The target is the transcriptional regulator MraZ from a Rhodospirillaceae bacterium.

Target sequence: MPVFVGTHINKIDRKGRVSVPALFRASFGEAVTAGAYAMRSISGVKALDVFTPDAFARLAESIENPFAEEHDDVTNAIFGASQHIGIDGEGRVMLPDMFRAYAGITDQVCFIGRGNYFQMWNPEDGVAQQEEAFQRAVANRANIRLSLSGRGEGL

Starting nanobody, with each chain numbered sequentially: QVKLEESGGGSVQAGGSLRLSCAASGHTDGLKIYGWFRQVPGKEREGVARIITAYGPTWYADSVRDRFTISQDNAKNTVYLQMNSLKLEDTAIYYCTLLLVYLGIDFEKYRVWGQGTQVTVSS

Nothing here is measured: every structure and every effect on binding is a computed prediction.

## Positions 59, 103 and 109

We begin with three replacements in the binder: tryptophan 59 to asparagine in CDR2, with leucine 103 to valine and lysine 109 to glutamine in CDR3. The variant is expected to be a weaker binder. Originally, Trp59 rests on the target's Phe67 and Asp72, Leu103 meets its Ile42 and Tyr117, and Lys109 forms a salt bridge with its Glu64. The variant cannot be placed reliably, and no single replacement can be blamed.

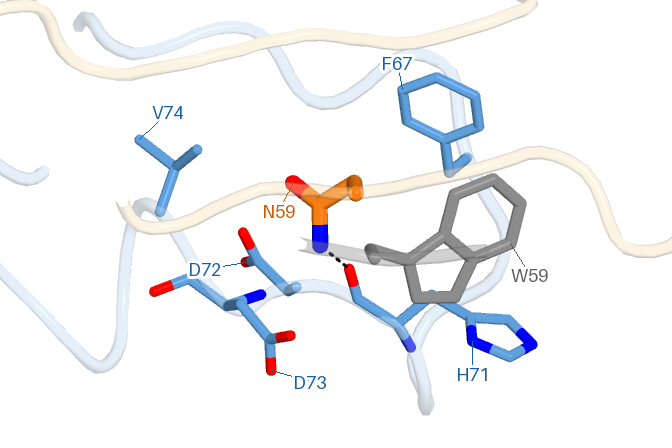
Tryptophan 59 to asparagine near the target's Phe67 and Asp72, with the old side chain gray, the new one orange and target residues blue. Throughout, dashed lines are the polar contacts of just the one model drawn; the description keeps to bonds found in a majority of the models.

## Position 52

Changing isoleucine 52 to asparagine in CDR2 is predicted to be harmful. The isoleucine lies against the target's Ile78, while the asparagine leaves the binding pose uncertain. A polar amide probably suits this hydrophobic spot poorly.

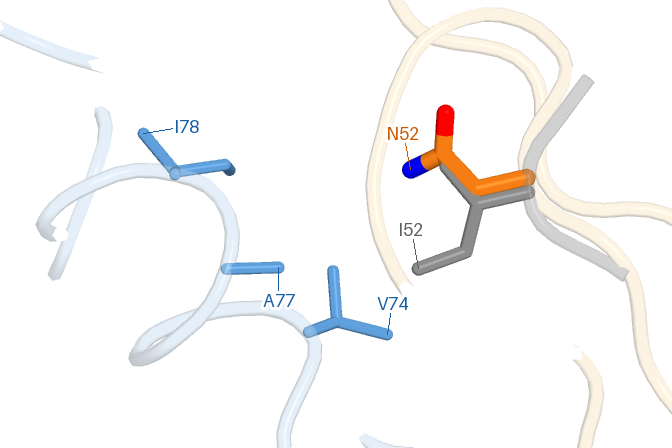
Isoleucine 52 to asparagine, beside the target's Val74, Ala77 and Ile78.

## Position 32

In CDR1, lysine 32 to glutamine is predicted to be harmless, with no real gain. Neither side chain holds a steady contact with the target, which may explain the tolerance. We keep the starting design.

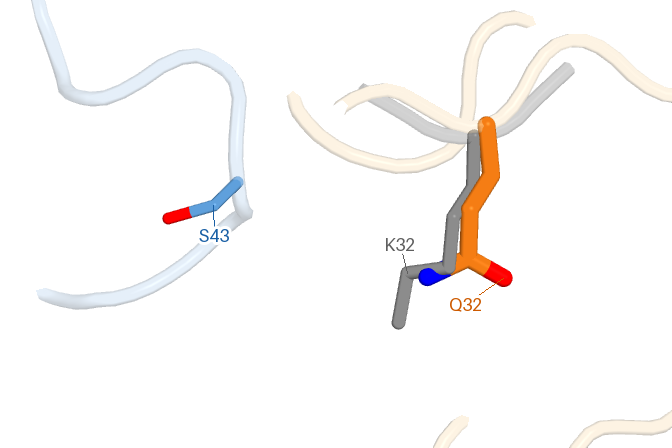
Lysine 32 to glutamine, with the target's Ser43.

## Position 99

Leucine 99 to threonine, in CDR3, is inferior by the score. The leucine only grazes the target's Glu64, yet with threonine no dependable pose emerges. So light a contact does not explain the result.

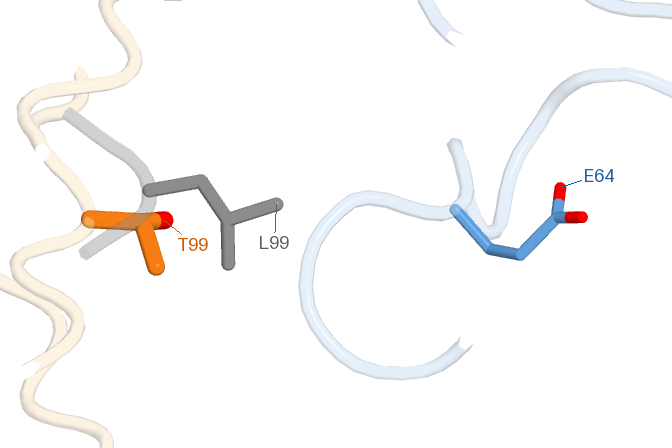
Leucine 99 to threonine, near the target's Glu64.

## Positions 101 and 106

Next we pair valine 101 to histidine with aspartate 106 to histidine, both in CDR3, and the expected result is a weaker binder. Val101 brushes the target's Leu59, Ser62 and Ile63, and Asp106 its Met1 and Asn116. The new complex is too uncertain to show which histidine is at fault.

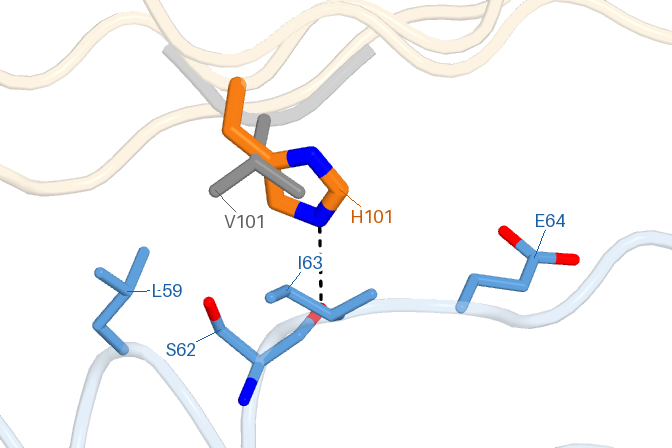
Valine 101 to histidine, with the target's Leu59, Ser62, Ile63 and Glu64.

## Positions 105 and 111

Also in CDR3, isoleucine 105 to phenylalanine with arginine 111 to asparagine is predicted to be helpful. Phe105 keeps the backbone hydrogen bond to the target's Asn116 and adds packing against its Val3, Val5 and Gly115. Asn111 gives up the arginine's hold on the target's Pro66. The ring's cover of nonpolar surface plausibly outweighs that loss, though the replacements are not separated here. This becomes the best design so far.

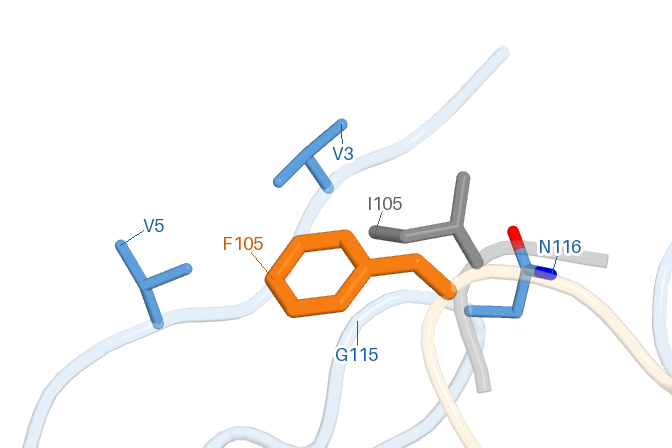
Isoleucine 105 to phenylalanine, among the target's Val3, Val5, Gly115 and Asn116.

## Position 99 again

With leucine 99 to phenylalanine, the variant is expected to be a stronger binder. In the best design so far, the leucine touches the target's Ile63, and the phenylalanine reaches Glu64 as well. The larger nonpolar side chain seems to fill this space better, and we carry it forward.

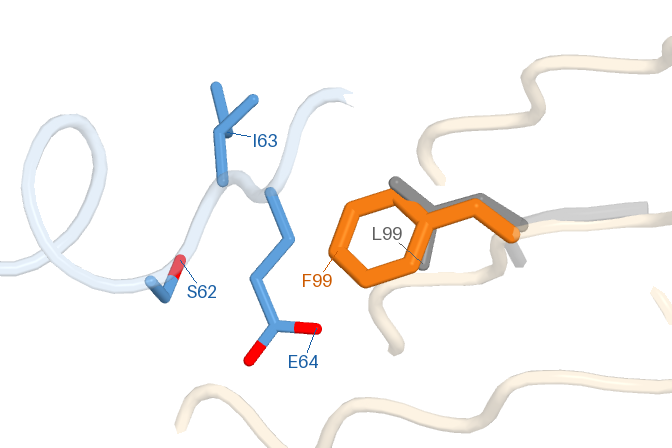
Leucine 99 to phenylalanine, beside the target's Ser62, Ile63 and Glu64.

## Position 30

Glycine 30 to leucine, in CDR1, is predicted to be harmful. Either residue merely skims the target's Ile42 and Ser43, so the contacts offer no explanation. The loop may need glycine's flexibility.

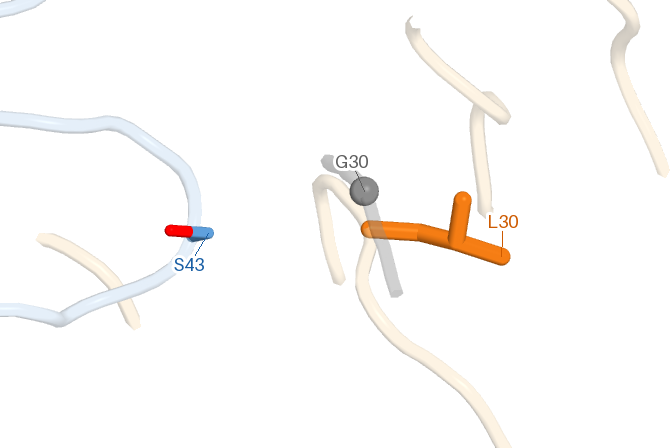
Glycine 30 to leucine, near the target's Ser43.

## Positions 57, 101 and 109

Now we combine proline 57 to valine in CDR2 with valine 101 to leucine and lysine 109 to arginine in CDR3. The variant is superior by the score. Val57 sits on the target's Ala77, as the proline does, and Leu101 turns a glancing touch on its Ser62 into packing. Arg109 stays on Ser62 but lacks the lysine's salt bridge to Glu64. The binder's Ile33 and Tyr55 also gain contact with the target's Val74 and Ala81, respectively. Broader packing may account for the gain, and all three replacements stay.

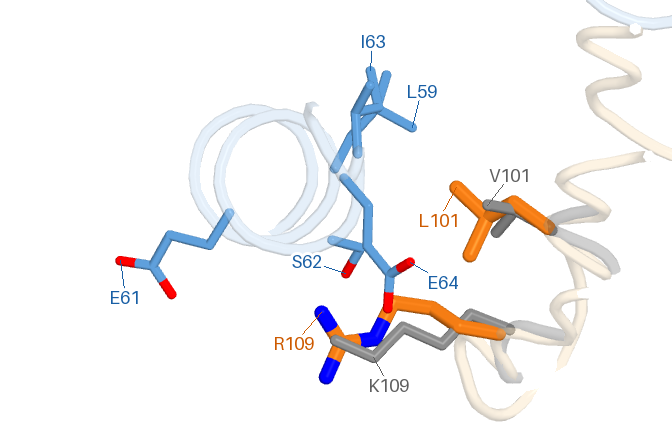
Lysine 109 to arginine and valine 101 to leucine, along the target's Leu59, Ser62, Ile63 and Glu64.

## Position 105 again

Taking phenylalanine 105 to asparagine gives what is expected to be a weaker binder. The packing on the target's Val3, Val5 and Gly115 disappears, leaving a faint touch on Asn116. The binder's neighboring Gly104 also loses its backbone-to-backbone hydrogen bond with Asn116. This suggests that the ring helps seat the loop.

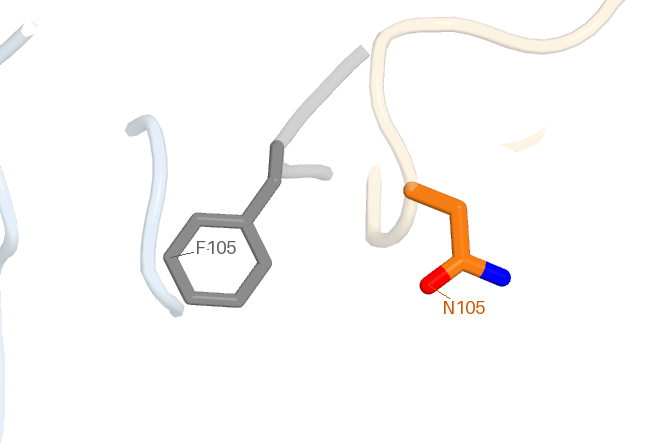
Phenylalanine 105 to asparagine, with the old binder laid onto the new pose and no target residue close enough to draw.

## Another look at position 99

Phenylalanine 99 to tyrosine is inferior by the score. The tyrosine keeps the packing on the target's Ile63 and Glu64, reaches Pro66, and hydrogen-bonds to the backbone of Ser62 and Glu64. These added contacts do not explain the decline. Perhaps burying the hydroxyl costs more than its bonds repay.

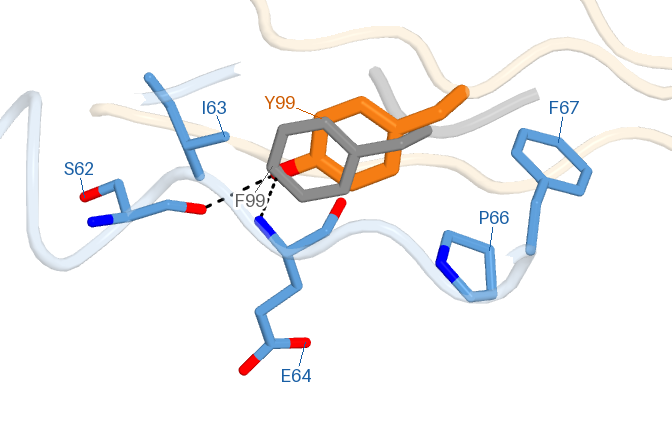
Phenylalanine 99 to tyrosine, with the target's Ser62, Ile63, Glu64 and Pro66.

## Positions 52 and 56

In CDR2, isoleucine 52 to serine together with glycine 56 to aspartate is predicted to be harmful. Ile52 now nestles against the target's Val74 and Ile78, which serine hardly reaches. Position 56 has no stable contact either way. Lost hydrophobic packing would fit the earlier asparagine result, though the aspartate may contribute.

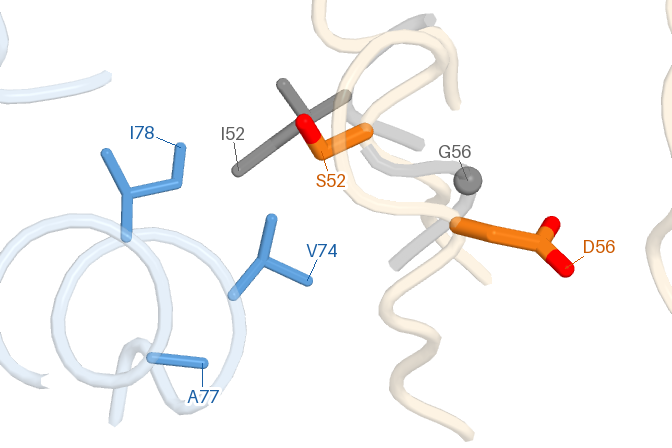
Isoleucine 52 to serine and glycine 56 to aspartate, with the target's Val74, Ala77 and Ile78.

## Position 54

Alanine 54 to glutamate, also in CDR2, is expected to make a much weaker binder. The alanine tucks against the target's Ile42, whereas glutamate lies on Ser43 and Gly44. The binder's Tyr55 also loses the target's Ala81. A long, charged side chain probably cannot occupy this small nonpolar site.

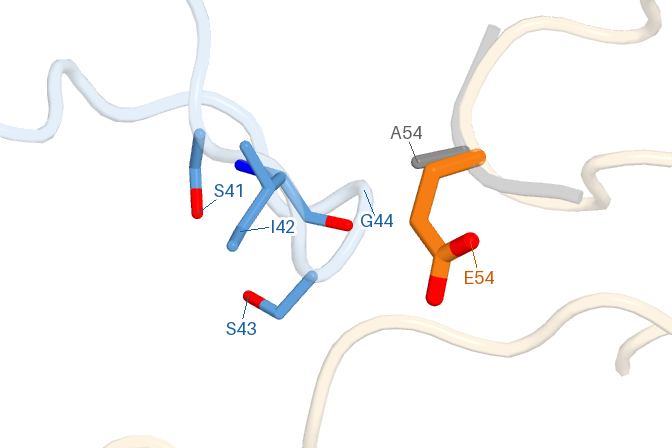
Alanine 54 to glutamate, beside the target's Ser41, Ile42, Ser43 and Gly44.

## Position 104

For glycine 104 to proline in CDR3, the predicted effect is harmful. Glycine's backbone hydrogen-bonds to the target's Asn116, while proline only brushes Arg114, Asn116 and Tyr117. The binder's Phe105 also slips off the target's Val3 and Val5. Proline has no amide hydrogen and restricts the backbone, which likely disrupts this arrangement.

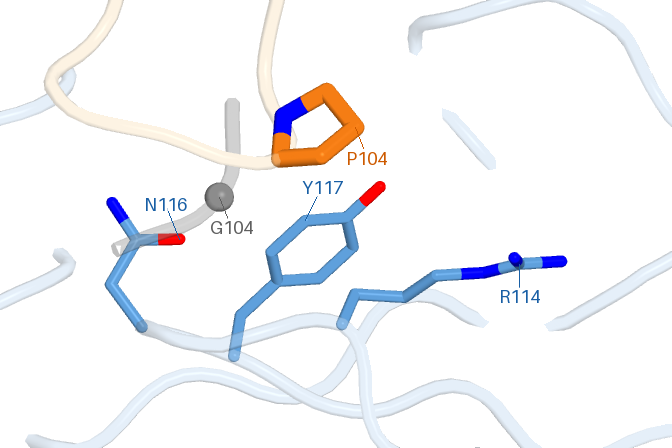
Glycine 104 to proline, near the target's Arg114, Asn116 and Tyr117.

## Positions 50, 103 and 109

Arginine 50 to histidine in CDR2, with leucine 103 to isoleucine and arginine 109 to threonine in CDR3, is inferior by the score. His50 stays on the target's Phe67 and hydrogen-bonds to Asp73, but lacks the arginine's salt bridge to Asp72 and backbone bond to Glu64. Ile103 picks up the target's Phe51 as the binder's Phe107 loses it, and Thr109 scarcely reaches the target's Ser62. The missing salt bridge is a plausible cause, but it is not isolated.

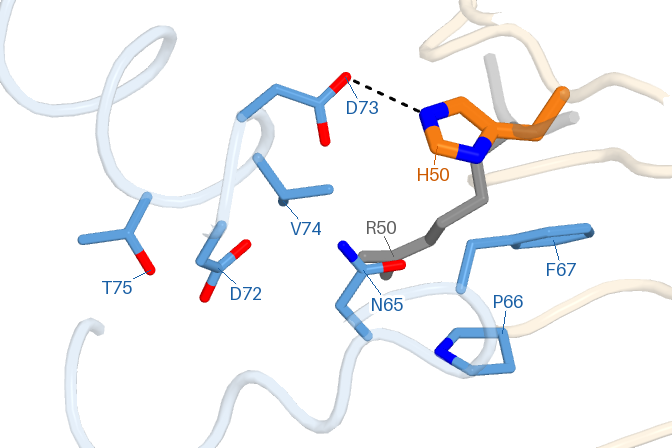
Arginine 50 to histidine, with the target's Pro66, Phe67, Asp72 and Asp73.

## Back to position 52

Isoleucine 52 to leucine is predicted to be helpful, and we keep it. Leucine holds the target's Ile78 but not Val74, so the contacts alone do not explain the gain. It preserves the hydrophobic character that asparagine and serine lack, and its different branching may fit more comfortably.

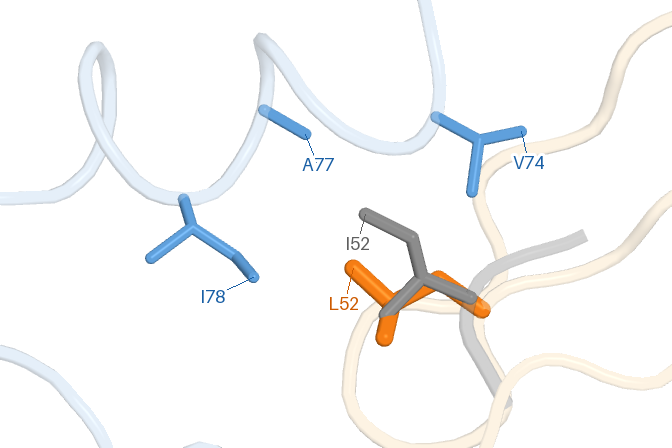
Isoleucine 52 to leucine, beside the target's Val74, Ala77 and Ile78.

## What MraZ asks of a binder

That variant is the best overall, and it is expected to be a much stronger binder than the start. It carries Leu52, Val57, Phe99, Leu101, Phe105, Arg109 and Asn111.

Final sequence: QVKLEESGGGSVQAGGSLRLSCAASGHTDGLKIYGWFRQVPGKEREGVARILTAYGVTWYADSVRDRFTISQDNAKNTVYLQMNSLKLEDTAIYYCTLFLLYLGFDFERYNVWGQGTQVTVSS

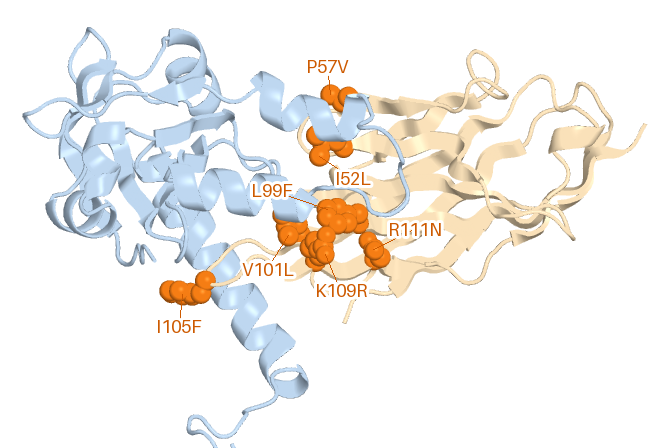
The final complex, with the target pale blue, the binder pale orange and side chains that differ from the start as orange spheres.

The predictions favor a largely hydrophobic interface. In CDR1 and CDR2, the binder's Leu31, Leu52, Tyr55 and Val57 cover the target's surface around Ala77 and Ile78, with a small Ala54 against its Ile42. In CDR3, they favor phenylalanine at 99 against the target's Ile63 and at 105 against its Val3 and Val5, while the binder's Leu103 and Phe107 pack on the target's Tyr117 and Phe51, respectively.

Polar contacts complete the modelled interface: the binder's Gly104 bonds through its backbone to the target's Asn116, and its Arg50 and Asp29 pair with the target's Asp72 and Arg136, respectively.

The predictions argue against small polar residues at binder positions 52, 99 and 105, tyrosine at 99, leucine at 30, proline at 104 and, most strongly, glutamate at 54.